Tuning a minibinder against a Campylobacter ArsR family transcriptional regulator

The starting design is a helical minibinder of 74 residues that rests its first and third helices against the target, an ArsR family transcriptional regulator from Campylobacter.

Starting design: MTKEEAVAVIMKAMIPSLVEDHLKEGERKRKAERLVKEFEEAMDKGKSPEALTKLFERIALEIIEIILEYRAAQ

Target: MEAILRAFLGKKYDIMKVLAENAGENGICLLTIAQVCELAKASKPTVIACFKELESKGVLKRLSNGCYEIVKYKS

Backbone model:
């Protein structure tokens, strides 16, 4: 499953996986963009674009620099 | 929110990305969008993270099959 998802989603798969793996009990991810780049092995523009997509879908909310919330609402 | 619930929310985001990245407007995209809705409805009904993971795997593979069929028809 992982390999086929990566083939079709590219680095978005790795970035999203990093977010899910680093979520605290309240859905809070304490990650800077630089840390996500390192963990997902992705460029900064790629990570920023992925985060913007997730924010537009209402799945991710930036609380402050290095602090993001995974949002359960709005299905 | 548990970590398992966070994983499910991220899965909800992955499925529409597959559709938007690979399918143009038309019947195939609408078929795939119905699968997206199926996952969203299961999440809204409060299905367990284990059930959502199994559903995600099925739906993701079905959407990928639609993408491959679309590419073959070009």

Every structure here is computed, and every binding outcome is judged from those models rather than measured.

Along binder helix 1, A6, V7, V9, I10, A13, M14 and L18 cover a largely hydrophobic surface that includes target L9, Y13, M16, A20, V59 and I70. Binder E5 and D21 form salt bridges with target K72 and K12, respectively. Helix 3 lies against target M1, I4, L5 and F8. Each round makes one mutation in the incumbent, the best design so far.

Is A13M one to keep or toss? Either, since predicted binding is unaffected, and a tie leaves the incumbent in place. Alanine in helix 1 touches target V59, while the longer methionine also reaches L54 and K57. Other contacts appear elsewhere, but binder S17 loses its hydrogen bond to target K57, so gains and losses may cancel.

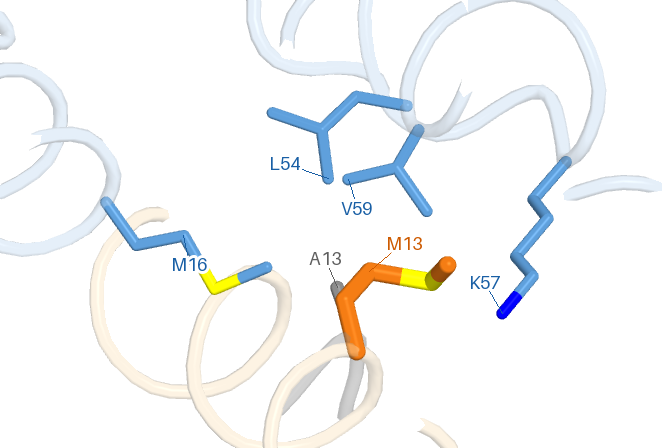
Binder A13M, with the old side chain gray, the new one orange, and target M16, L54, K57 and V59 blue. In every panel, a dashed line is a polar contact in that particular model; only those that persist from model to model count as bonds in the text.

What is the binding outcome of E40N? Binding is predicted to be unchanged. Neither glutamate nor asparagine makes a lasting target contact from this helix 2 position, which probably explains why removing the charge matters little.

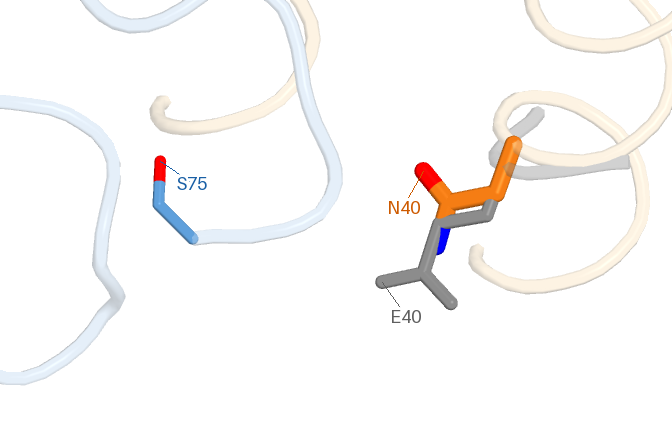
Binder E40N, shown with target S75.

Does I67M raise binding? It doesn't; it lowers predicted binding. Both side chains meet target F8 from helix 3, but with methionine, binder L68 loses touch with that ring and binder S17 loses its hydrogen bond to target K57. The stiffer, branched isoleucine may hold the surrounding interface in place better.

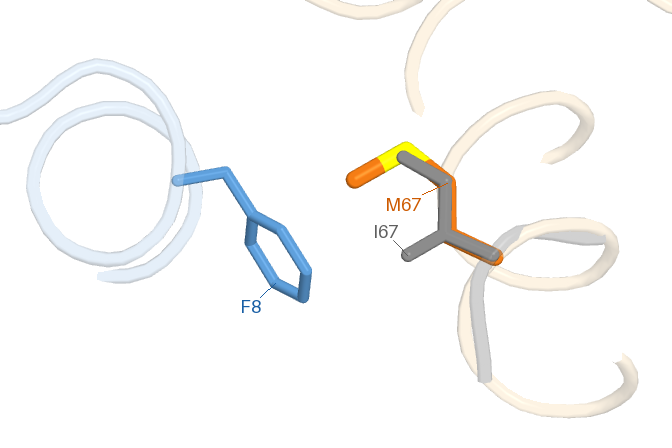
Binder I67M, shown with target F8.

Is S17H tolerated without loss of affinity? No, modelled affinity is lost. Serine in helix 1 hydrogen-bonds to target E53 and K57. Histidine keeps the E53 bond and leans on target M16 and E53, but gives up K57, while binder M1 leaves target I70. A small polar side chain seems to fit between these charged residues better than a ring.

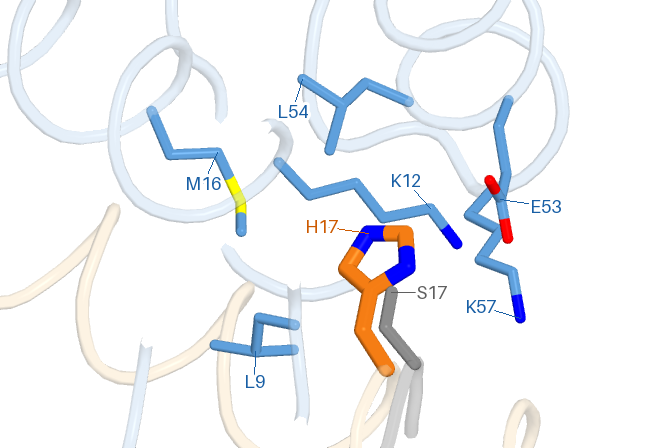
Binder S17H, shown with target residues including M16, E53 and K57.

Should A60D be kept or tossed? Tossed; predicted binding worsens sharply. Alanine in helix 3 only grazes target L5, and with aspartate the complex cannot be modelled reliably, so there are no new contacts to read. A plausible cause is the cost of pulling a charged group out of water beside a hydrophobic surface.

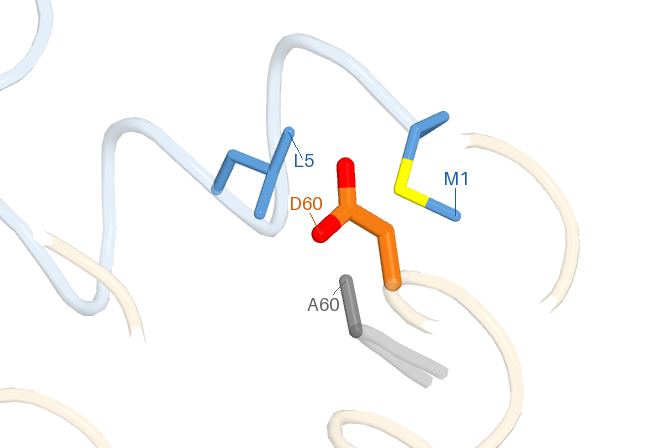
Binder A60D, shown with target M1 and L5.

How does binding respond to T2Q? It stays about the same in the prediction. Threonine in the binder's opening loop brushes target E25, and glutamine forms a backbone-to-backbone hydrogen bond with it. That bond does not use the new side chain and may be worth little near a flexible chain end.

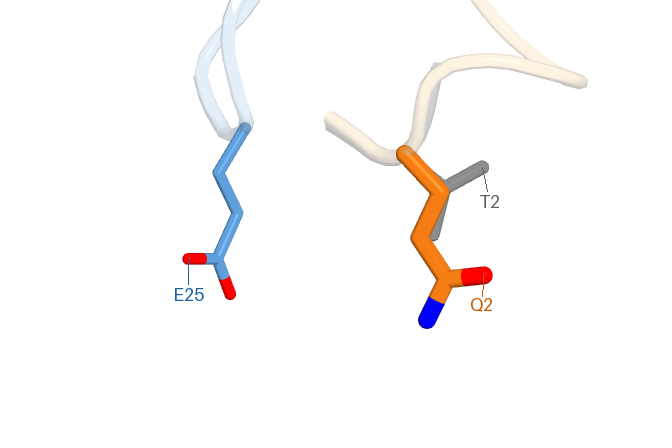
Binder T2Q, shown with target E25.

Does M14I strengthen binding? No, it weakens computed binding. Methionine extends from helix 1 across target L9, Y13 and M16, whereas isoleucine retains L9 and M16 but misses Y13. Both are hydrophobic, so the difference probably lies in methionine's length and flexibility.

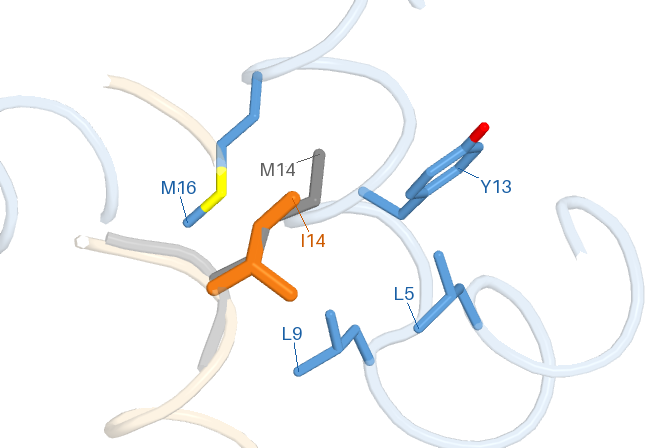
Binder M14I, shown with target L5, L9, Y13 and M16.

Can the binder take F56Y without losing affinity? Yes, and predicted affinity even improves greatly, making this the new incumbent. Phenylalanine in helix 3 rests on target L5, yet tyrosine has no consistent target contact in this model.

The other changes lie in and just before helix 1. Binder M1 gains a backbone hydrogen bond with target G24, and binder A6 and V7 settle against target A20 and M16, respectively. Meanwhile, binder K3, I10 and A13 lose their respective links to the target's E21 backbone, A20 and V59. The added hydroxyl may shift how the binder sits, but the contacts do not explain so large a gain.

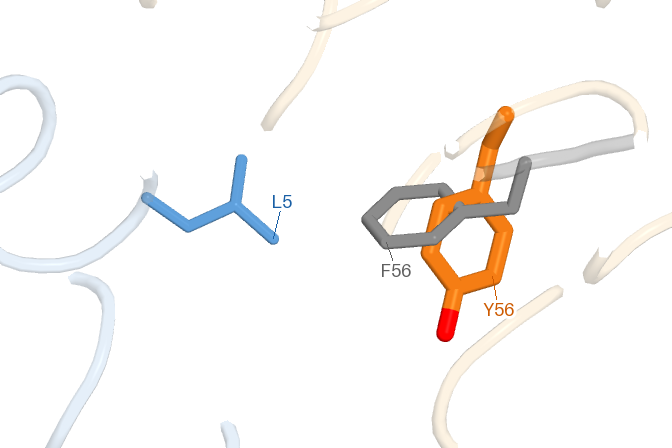
Binder F56Y, shown with target L5.

E5V: keep or toss? Toss; predicted binding falls steeply. Glutamate in helix 1 lies against target K72 and forms a salt bridge with it. Valine makes no lasting contact, and binder L61 also parts from target I4. Losing the charge pair is the likeliest cause, though valine is also less at home in a helix.

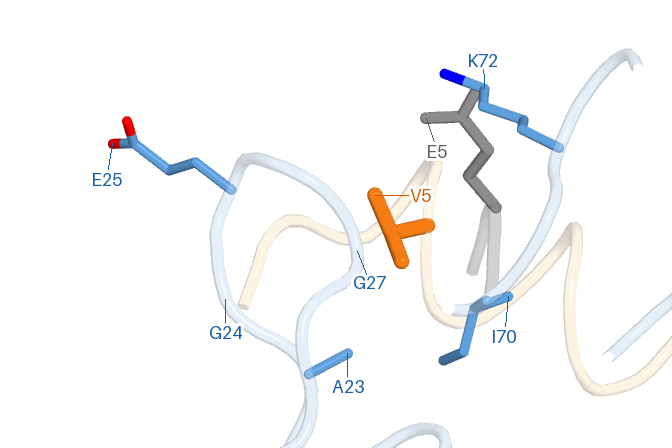
Binder E5V, shown with target residues including E25, I70 and K72.

What does K3G do to binding? It severely impairs modelled binding. In the incumbent, lysine at the start of helix 1 lies across target A20 and E21, and glycine holds neither. Contacts change further along too, with binder V7 leaving target M16 and binder A13 trading target L54 for V59. Glycine may both remove a useful contact surface and loosen the start of the helix.

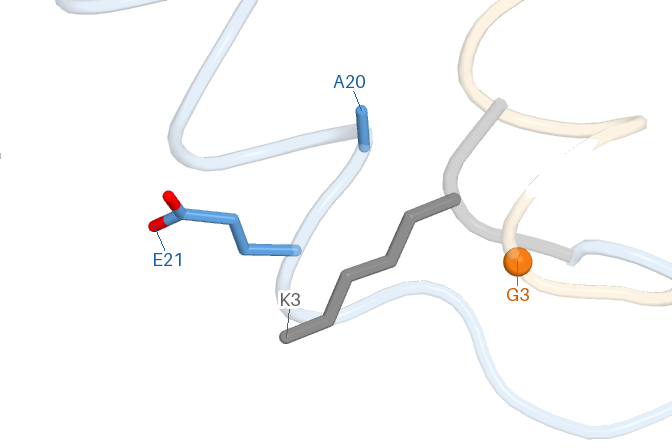
Binder K3G, shown with target A20 and E21.

Does L61F increase binding? It doesn't; predicted binding is flat. Leucine in helix 3 contacts target M1 and I4, while phenylalanine only skims M1. The lack of a penalty suggests that this position contributes little at the tip of the target chain.

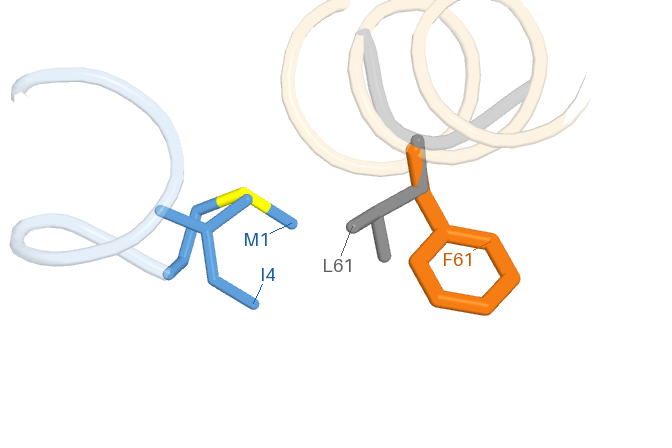
Binder L61F, shown with target M1 and I4.

Is affinity preserved with A13I? No, the predicted loss is large. In the incumbent, this alanine touches target L54 and K57, whereas isoleucine meets M16 and V59. Binder I10 and M14 gain contacts, but the salt bridge from binder E5 to target K72 breaks, and binder K3 and V7 lose target E21 and M16, respectively.

Size alone is an unlikely explanation, since methionine is tolerated here in the starting design. Isoleucine branches close to the backbone and may force helix 1 to shift, where methionine can bend aside.

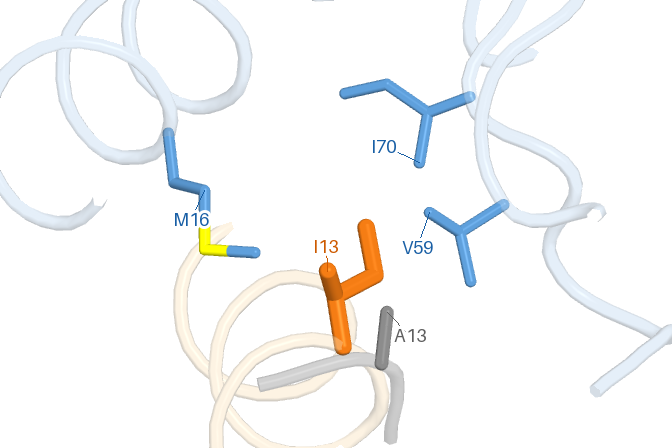
Binder A13I, with the old binder laid onto the new pose and target M16, V59 and I70 drawn.

Is P16V one to keep or toss? Keep; predicted binding improves, and the incumbent now carries it alongside F56Y. Proline and valine both make only glancing contact with target K57. Elsewhere, binder M1 exchanges backbone hydrogen bonds with target G24 and E25 for bonds with N26, and binder A6 gains target I70. Proline lacks the amide hydrogen that a helix uses for internal bonding, so replacing it may help indirectly by making helix 1 more regular.

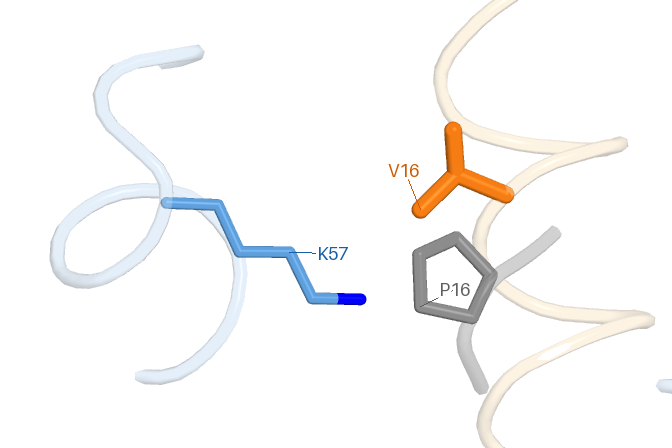
Binder P16V, shown with target K57.

How does binding fare with L68V? It is essentially unchanged in the model. Leucine in helix 3 sits against target F8, which the shorter valine hardly reaches. Other binder residues, including I64 and I67, surround that ring and may cover it well enough.

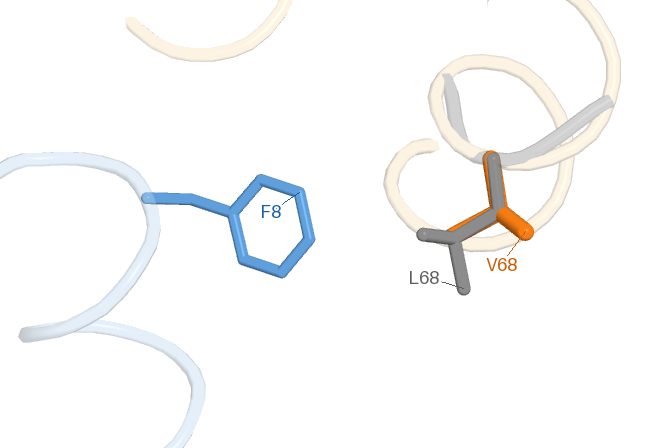
Binder L68V, shown with target F8.

Does K12Q in the binder raise binding? No, computed binding stays level. Lysine in helix 1 rests against target Y73, and glutamine largely lets go of it. A new salt bridge between binder D44 and target K72 may compensate, or the Y73 contact may simply be minor.

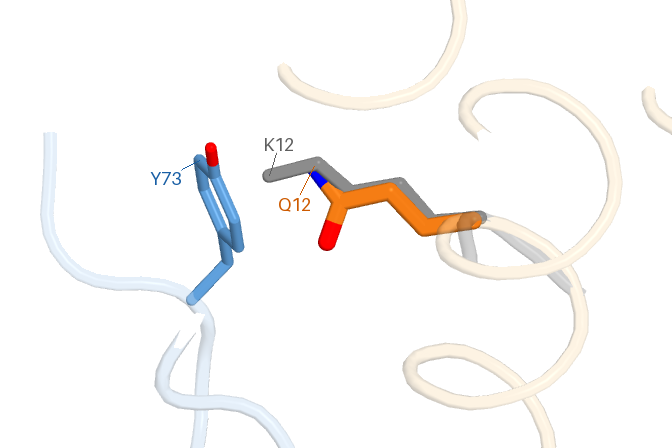
Binder K12Q, shown with target Y73.

Is K3P tolerated without loss of affinity? Yes, with predicted affinity unchanged. Lysine now touches target A23, and proline meets G24 and E25 in the same target loop. Proline often suits the first turn of a helix. Set beside glycine's result in an earlier incumbent, this suggests that the position needs some contact or backbone restraint more than a positive charge.

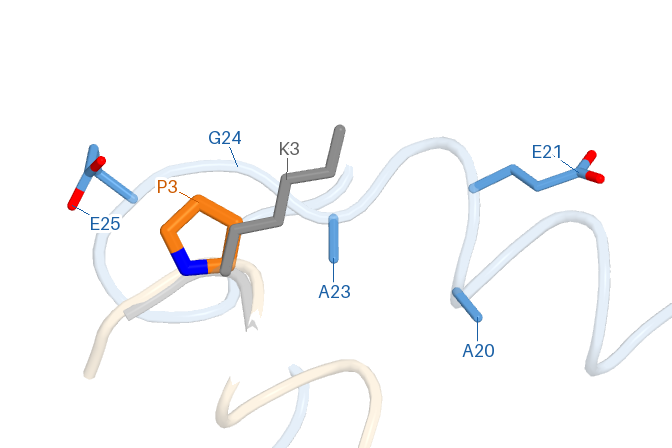
Binder K3P, shown with target A20, E21, A23, G24 and E25.

L68W: keep or toss? Either; predicted binding is unaffected, and the incumbent stays. Tryptophan preserves leucine's contact with target F8 and extends to target I4. Since both a smaller and a larger hydrophobic residue tie with leucine, this position probably lies at a forgiving edge of the interface.

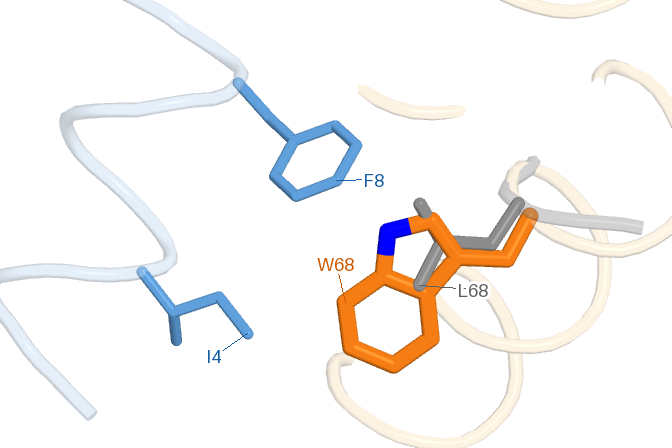
Binder L68W, shown with target I4 and F8.

The best design overall carries F56Y and P16V. It is predicted to bind far better than the start, and its interface is modelled with confidence, with binder Y56 now resting on target L5.

Final design: MTKEEAVAVIMKAMIVSLVEDHLKEGERKRKAERLVKEFEEAMDKGKSPEALTKLYERIALEIIEIILEYRAAQ

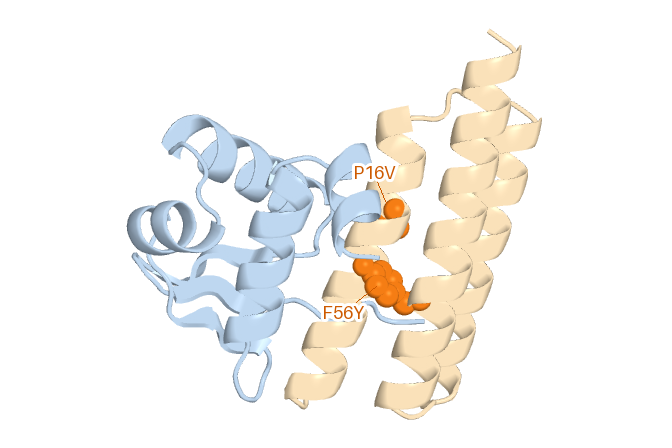
The whole final complex, with the target pale blue, the binder pale orange, and binder V16 and Y56 as orange spheres.

For this target, the predictions favor a hydrophobic face spread over two helices. On binder helix 1, A6, V7, V9 and I10 cover the region around target M16, A20 and I70, and a long, flexible methionine at 14 reaches target Y13. Binder L18, H22, I64 and I67 gather around target F8, with isoleucine preferred to methionine at 67. Tyrosine is favored over phenylalanine at binder position 56, and valine over proline at 16, apparently for indirect reasons.

Around that face, the predictions favor a binder with glutamate at 5 to pair with target K72, a small polar residue at 17, and alanine or a pliable side chain at 13. Binder positions 2, 12, 40, 61 and 68 accept the substitutions tried without predicted benefit. The changes to avoid are glycine at 3, valine at 5, isoleucine at 13 or 14, histidine at 17, and aspartate at 60, beside the target's hydrophobic L5.